A binder for this site on the energy transducer TonB from Capnocytophaga faces a mixed chemical problem. The surface is mostly helical, with aromatic and aliphatic side chains lying among hydroxyls, amides and charges, so covering the nonpolar groups also means taking water away from polar ones. The binder here is a nanobody (VHH), and residues are numbered sequentially along each chain. All structures and binding outcomes are computed predictions, and none comes from an assay.

Target sequence: MKKLLLILLFAITYYNTYSQTDTLFYANVEEKPRFVECKEVAKTQEIQCFKEQMDKIVREYIKSITSQGTCGFIQGRVNVSFCINPDGTTKVLQMKSTDKDWEAVTQSIIESLPPFIPAKQNGKPVVVKMLWPIRFELF

Starting nanobody: QVQLQESGGGLVQPGGSLRLSCAASGSRFIFLDLGWYRQPPGKQREWVATINVGGKTDYADSVKGRFAISRDNAKNTVYLQMNDLKPEDTAVYYCNAKRSDETSWGQGTQVTVSS

Computed backbone of the complex, before any changes:
């Protein structure tokens, strides 16, 4: 009884410690998350591939807006903080901009990203945090 | 606050078609998520279709394949094309707009499908 209780207490403490360290920043994680399109690129190219896919997704979104009729200038900037979860899904954490409407668009884009290949630390999928500047431009 | 005005309702025979329009004012239209709801006689309001800022559409199962939602950002207008209309489509149809956490409704337009 006492040995079993001590083992459970150590396991609970050990588990809680691991849970607190499961969230890392992109720069610090052993295996970075990737878009599926970036699965086979060399590690030295993975950040560039990530940027190219993100830029493509933003451009396609702007094209979708303009294909529904011309609405004048499209111009906005949002700095977004988001996480990529172990299941590959994304969630917005914070945004900074001067335009709440572009923040709402940014949240929709980030939380609708196709599932990622998740980050791994010590062979285990982990939550990773990212900071990303998004520019909305047409003209 | 967004102001919405529906039009295009009326009386139509089963199998007929009707196009609803909803004009929006008082906000930046491209940032609106837009939708159509309907309230059949004696029933609660029910969702029909949605079109988001990026143009992605979604439909209730009961109208899928018969109804088409679209938007014209230059005219600040959302449309509902209703084809192959059935008596159970009889309802007051309401335009809906969402911007962040704000929701706005139109006054509604009556659609009656009857022999």

In the starting model, the binder's CDR1 places Arg28 in salt bridges with target Asp99 and Asp101, Ile30 against target Cys71, and Phe31 against target Asp101, Trp102 and Val105. In CDR2, Val53 rests on target Tyr61 and Ile65, while framework residues Arg71 and Asn73 meet target Gln68. From CDR3, Arg99 also pairs with target Asp101. Each candidate is made from the best design so far and compared with it, and all edits are in the binder.

The first candidate combines F31R, G54L and R99S, and the prediction is strongly unfavorable. No reliable bound arrangement emerges. The edits put a charge in place of the CDR1 ring, add bulk where CDR2 skims target Tyr61, Ser64 and Gln68, and remove the CDR3 partner of target Asp101. Their effects cannot be separated.

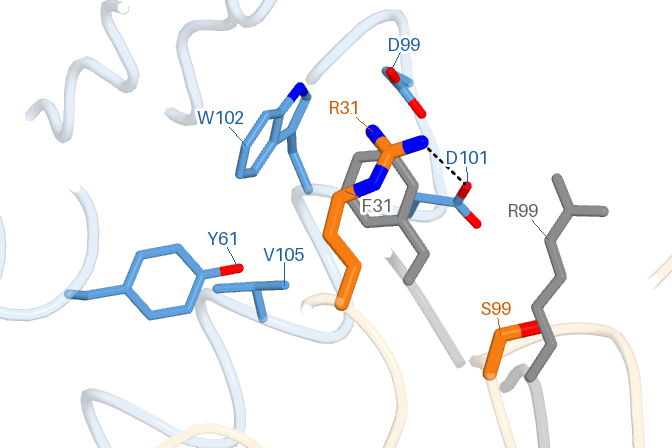
F31R and R99S near target Tyr61, Asp99, Asp101, Trp102 and Val105, with old side chains in gray, new ones in orange and target residues in blue. These views use one predicted model apiece and draw its polar contacts as dashes; the text follows the consensus of the predictions, so the two can differ.

In the F31L variant, the predicted interaction with the target is greatly weakened. The complex is too uncertain to assign contacts. Leucine is still hydrophobic but lacks the flat face that Phe31 offers target Trp102 and Val105, so in this setting hydrophobicity alone seems insufficient.

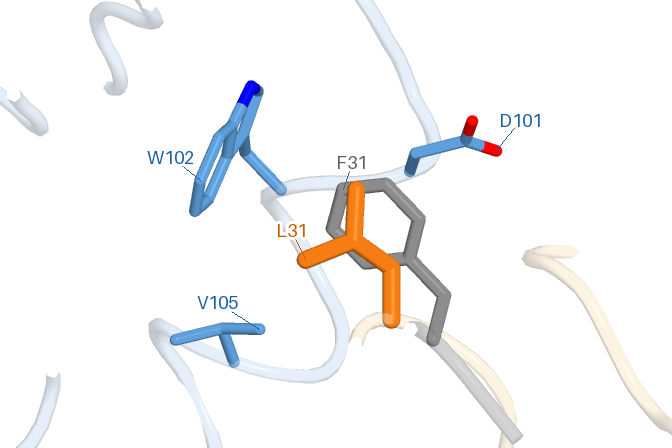
F31L with target Asp101, Trp102 and Val105.

If F31R goes ahead alone, the best design so far is expected to remain by far the better binder. Arginine could in principle pair with target Asp101, but it would also bring a charge against Trp102 and Val105, and no dependable complex is found. This edit suffices to reproduce the kind of loss seen in the first candidate.

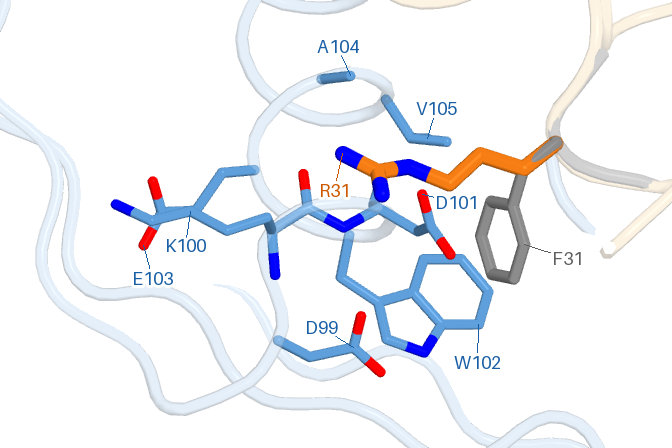
F31R laid onto the earlier design's pose, with target Asp99 through Val105.

In the presence of I51K, predicted binding appears enhanced. This CDR2 position only grazes target Gln68, whether as isoleucine or lysine, so its own contacts do not explain the gain. Elsewhere, binder Asn52 gains a hydrogen bond to target Ser108, Val53 gains a backbone hydrogen bond to target Tyr61, and Arg28 settles against target Asp101, while Val53 and Asn73 release target Ile65. The lysine may act indirectly, by changing how the loop sits. I51K is carried forward.

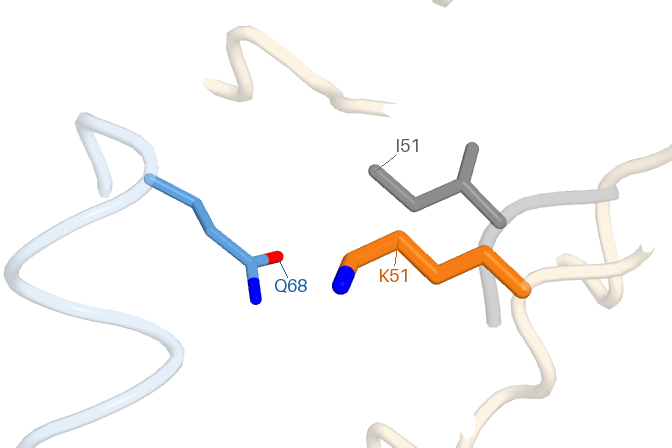
I51K with target Gln68.

What is modeled next is F31A, and it appears to impair binding severely. A methyl group cannot span target Asp101, Trp102 and Val105 as the ring does, and the nanobody finds no trustworthy placement. With the surrounding loops unchanged, nothing seems to make up for the lost packing.

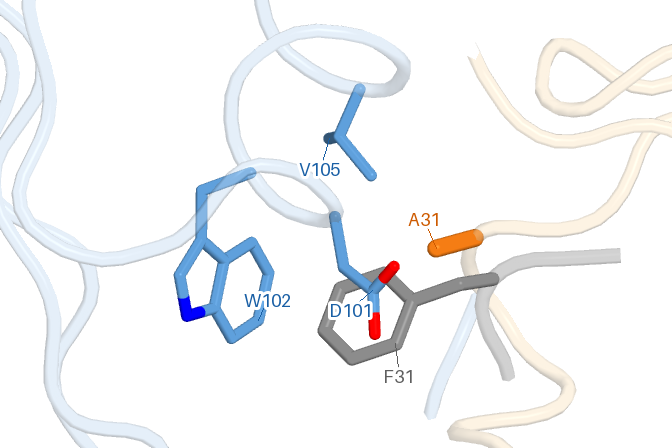
F31A with target Asp101, Trp102 and Val105.

The combination of I30L, F31A and G55A is predicted to be a large regression from the best design so far. Before editing, binder Ile30 lightly brushes target Thr70 and Ile74, and Gly55 in CDR2 has no persistent contact. Afterwards the binding mode is unresolved, as with F31A alone, so this pair of additions does not compensate.

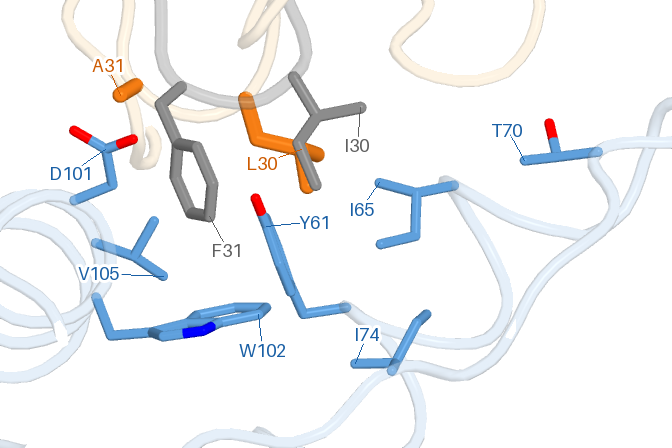
I30L and F31A with target Tyr61, Ile65, Thr70, Ile74, Asp101, Trp102 and Val105.

For F31L, K51I and S100G together, the forecast is highly unfavorable. The candidate gives up the ring, undoes the helpful lysine and trims a CDR3 serine that has no lasting contact with the target. It yields no credible complex, and since F31L already does this on the starting sequence, little is learned about Gly100.

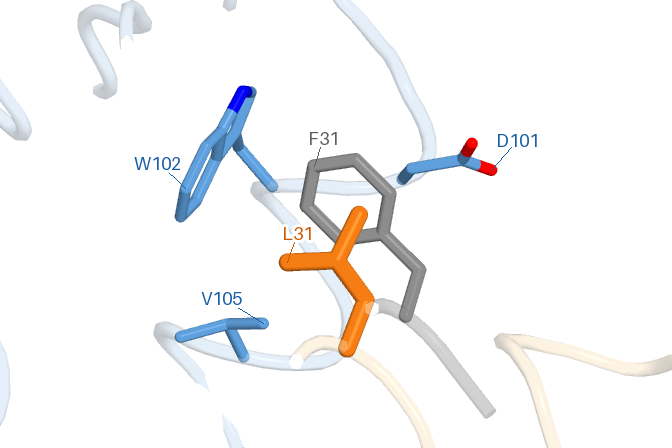
F31L with target Asp101, Trp102 and Val105.

In the F31L variant that retains Lys51, the modeled interaction is again much weakened. The packing on target Asp101, Trp102 and Val105 gives way to an uncertain placement. The benefit of Lys51 apparently cannot offset exchanging the ring for a branched chain.

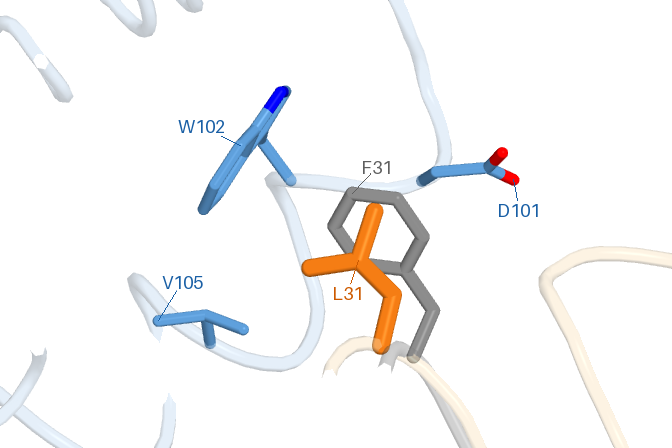
F31L beside target Asp101, Trp102 and Val105.

If G54R goes ahead, the best design so far is predicted to stay the better binder. Binder Gly54 lies at the edge of target Tyr61 and Ser108, whereas the arginine lies along Ser108 and Ile109 and hydrogen bonds to Ser112. Its neighbors pay for this: Asn52 loses its bond to target Ser108, and Val53 loses its backbone bond to Tyr61 and its contact with Ala104. Although Asn73 regains its bond to target Ile65, the long side chain probably displaces a loop that fits better without it.

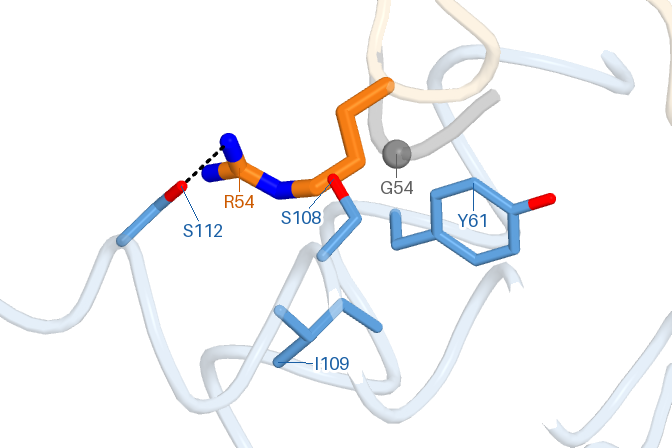
G54R with target Tyr61, Ser108, Ile109 and Ser112.

With R99N present, computed binding appears diminished. The CDR3 salt bridge to target Asp101 disappears, and the shorter, neutral asparagine finds no stable partner. Binder Arg28 also loses its packing against that aspartate, and a restored bond from Asn73 to the backbone of target Ile65 does not make up the difference. Charge and reach both plausibly matter here.

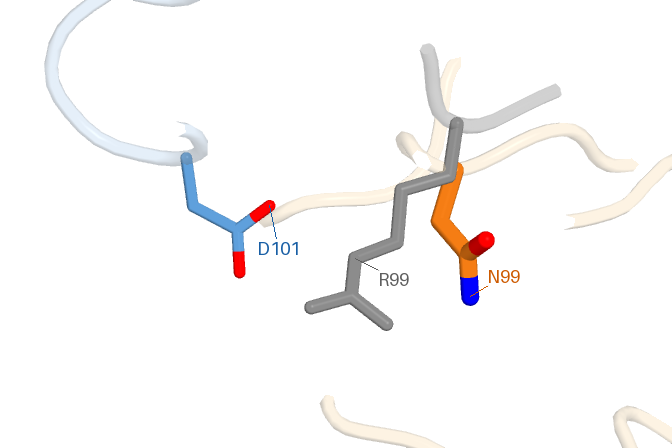
R99N with target Asp101.

The next model carries R28T, I30F and F31Y, which together appear to impair binding heavily. Threonine cannot keep the salt bridges to target Asp99 and Asp101, phenylalanine adds bulk near Thr70, and tyrosine adds a hydroxyl to the ring facing Trp102. The complex is left undefined, and with so much of CDR1 altered, tyrosine itself cannot be judged.

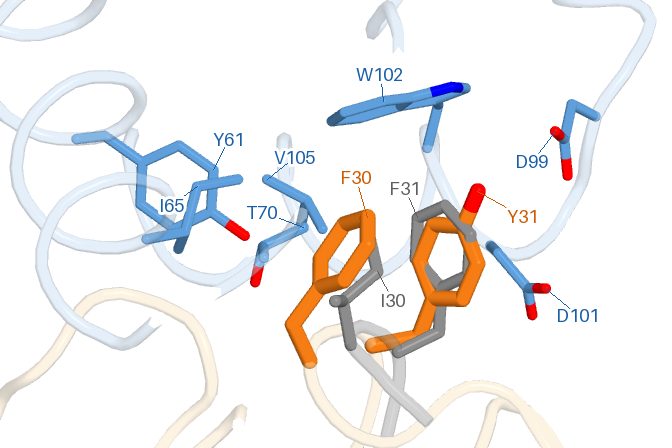
F31Y and I30F with target Tyr61, Ile65, Thr70, Asp99, Asp101, Trp102 and Val105.

The set I30D, F31D and R99K registers as a steep predicted regression. No convincing docking remains. The new CDR1 carboxylates would face a patch that is partly nonpolar and already acidic, so repulsion and the cost of shedding water are likely contributors. Whether lysine could replace Arg99 remains open.

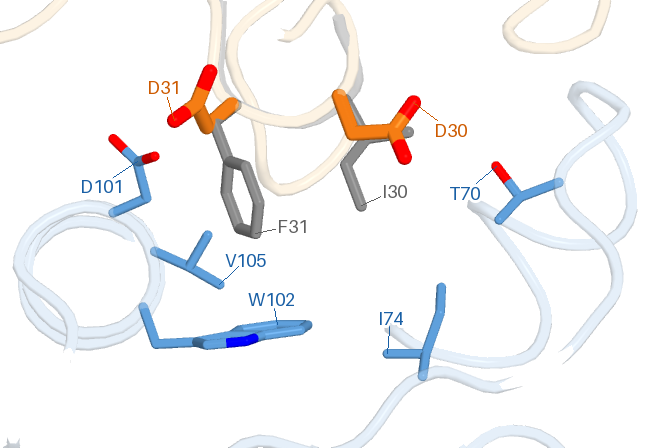
F31D and I30D laid onto the earlier design's pose, with target Thr70, Ile74, Asp101, Trp102 and Val105.

For F31A, G55A and S100G together, the prediction is favorable. Binder Ala31 keeps contact only with target Asp101, but Ile30 now lies against Trp102, taking over part of the ring's role. Binder Asp33 hydrogen bonds to target Ser108 in place of Asn52, Val53 trades its backbone bond to target Tyr61 for packing, and Arg28 gives up its salt bridge to target Asp101. Ala55 lightly meets target Ser64 and Gln68, and Gly100 just reaches Ala104 and Gln107.

Since F31A fares badly alone, the gain seems to arise from a reseated interface that depends on the combination. The earlier candidate with F31A and G55A has Leu30 and Ser100, which suggests that Ile30, Gly100 or both matter, but no edit is isolated. All three edits are carried forward.

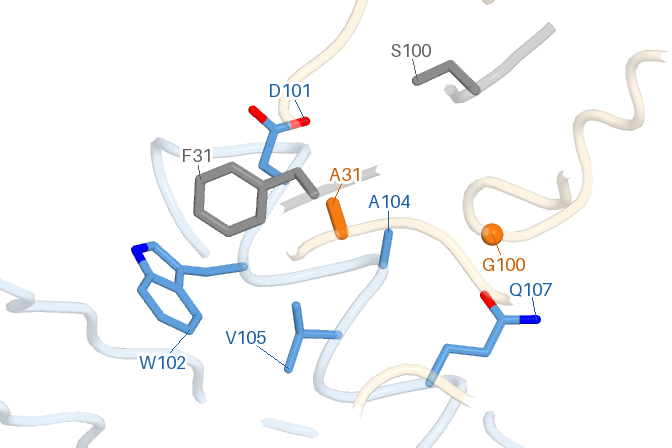
F31A and S100G with target Asp101, Trp102, Ala104, Val105 and Gln107.

In the D33S variant, the predicted interaction is sharply weakened. The CDR1 aspartate hydrogen bonds to target Ser108, whereas the shorter serine only comes close to it. Binder Arg28 recovers its salt bridge to target Asp101 and Ile30 gains contact with target Thr70, yet neither compensates. The carboxylate, a strong acceptor for a hydroxyl, appears to anchor the new arrangement.

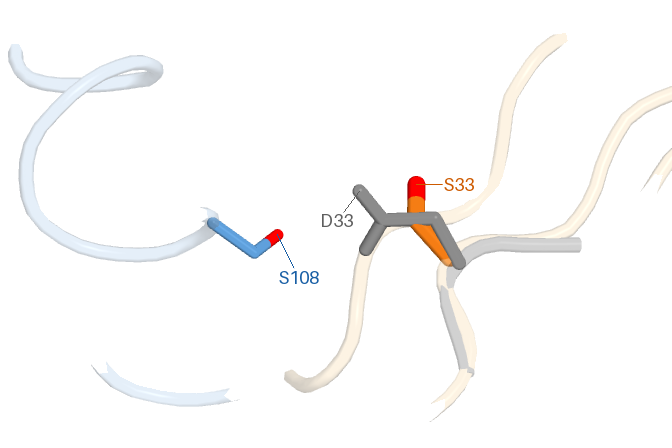
D33S with target Ser108.

If A31F, A55G and D58E go ahead, the best design so far is expected to keep its lead. The restored ring again covers target Asp101, Trp102 and Val105, and the earlier bonds of binder Arg28, Asn52 and Val53 return. In exchange, Ile30 leaves target Trp102, Asp33 leaves Ser108 and Val53 stops packing on Tyr61. Neither Gly55 nor the CDR2 residue at position 58 holds a contact. The two arrangements look like alternatives, and Gly100 does not sustain the newer one in this company.

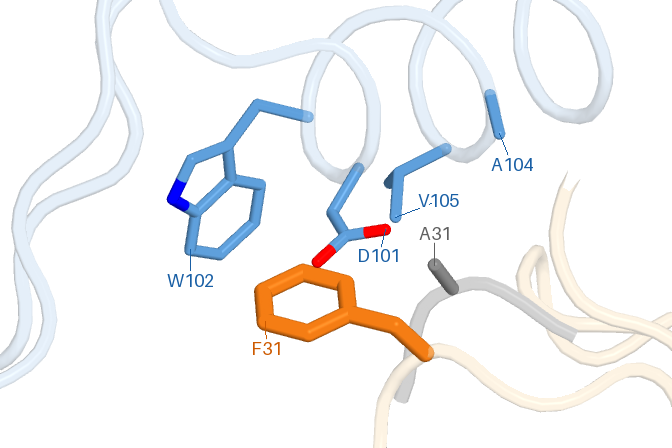
A31F with target Asp101, Trp102, Ala104 and Val105.

In the presence of R28N, N52R and K56Q, modeled binding appears greatly diminished. Binder Asn28 still touches target Asp101 but cannot form the salt bridge to Asp99. In CDR2, Arg52 presses on target Ser112, which Asn52 only approaches, and Gln56 hydrogen bonds to that serine in place of the bond Lys56 makes to its backbone. Ile30 also loses target Trp102. The lost charge pair and packing may outweigh the new contacts, though no single edit can be blamed.

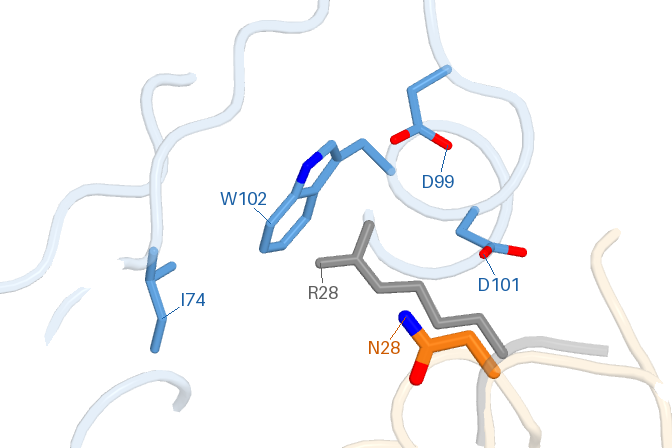
R28N with target Ile74, Asp99, Asp101 and Trp102.

Modeled together, I30F, D33E and R99G appear to impair binding drastically. The edits enlarge the residue on target Trp102, lengthen the acceptor for Ser108 and delete the cation paired with Asp101. With no well-defined complex to inspect, it is unclear whether either conservative CDR1 change would be tolerated alone.

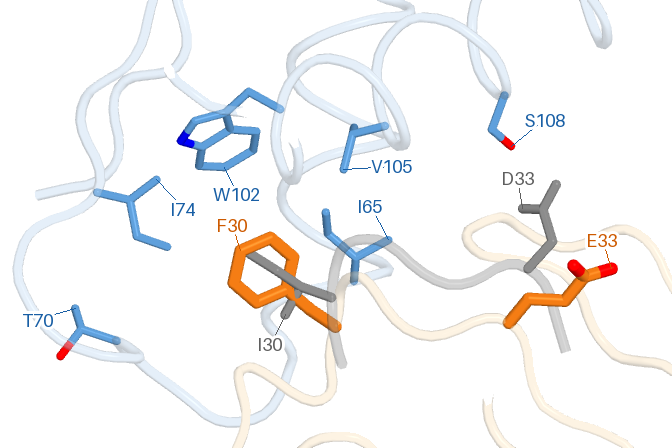
I30F and D33E with target Ile65, Thr70, Ile74, Trp102, Val105 and Ser108.

R99I, by prediction, marks a major regression from the best design so far. Isoleucine offers the carboxylate of target Asp101 neither charge nor hydrogen bond donors, and the model no longer settles on a bound position. The loss exceeds that of R99N, perhaps because binder Arg28 no longer shares the pairing, although both the side chain and the background differ.

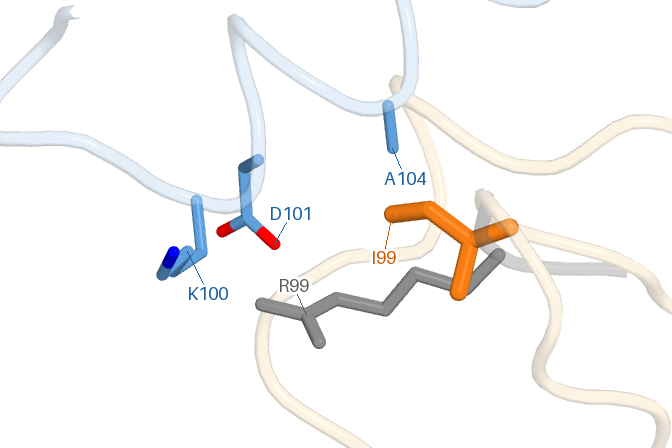
R99I laid onto the earlier design's pose, with target Lys100, Asp101 and Ala104.

The best design overall carries F31A, I51K, G55A and S100G. It is predicted to bind far better than the starting nanobody, and its interface is modeled with confidence.

Final nanobody: QVQLQESGGGLVQPGGSLRLSCAASGSRFIALDLGWYRQPPGKQREWVATKNVGAKTDYADSVKGRFAISRDNAKNTVYLQMNDLKPEDTAVYYCNAKRGDETSWGQGTQVTVSS

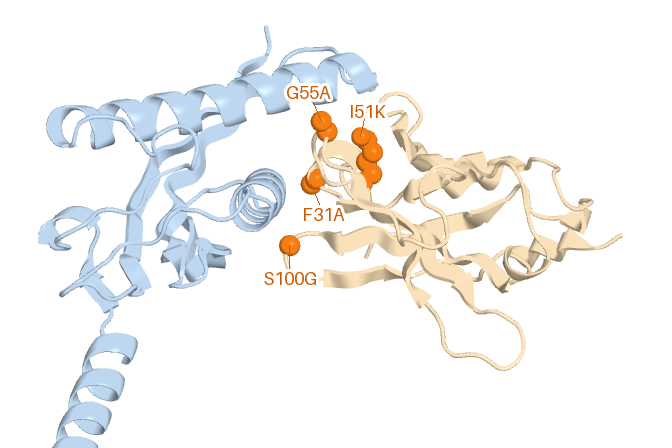
The whole final complex, with the target in pale blue, the binder in pale orange and side chains that differ from the start as orange spheres.

For this target, the predictions favor long cationic side chains at the acidic patch, with binder Arg99 on target Asp101 and, less directly tested, Arg28 on target Asp99. They favor a carboxylate at binder position 33 for target Ser108 and nonpolar cover for target Trp102. Phe31 can supply that cover, but the better-scoring arrangement uses Ile30, with Ala31, Ala55 and Gly100 introduced together. In CDR2 they favor Lys51 and a glycine at position 54, whose backbone bonds to target Gln68, beside Val53 on target Tyr61, Val105 and Ser108. Binder Lys56 bonds to the backbone of target Ser112, binder Asp101 bonds to target Gln107, and framework Arg71, Asn73 and Ala74 hold the target stretch from Gln68 to Thr70. The predictions disfavor neutral residues at binder position 99, serine at 33, bulk at 54, and leucine, charge or an unaccompanied alanine at 31.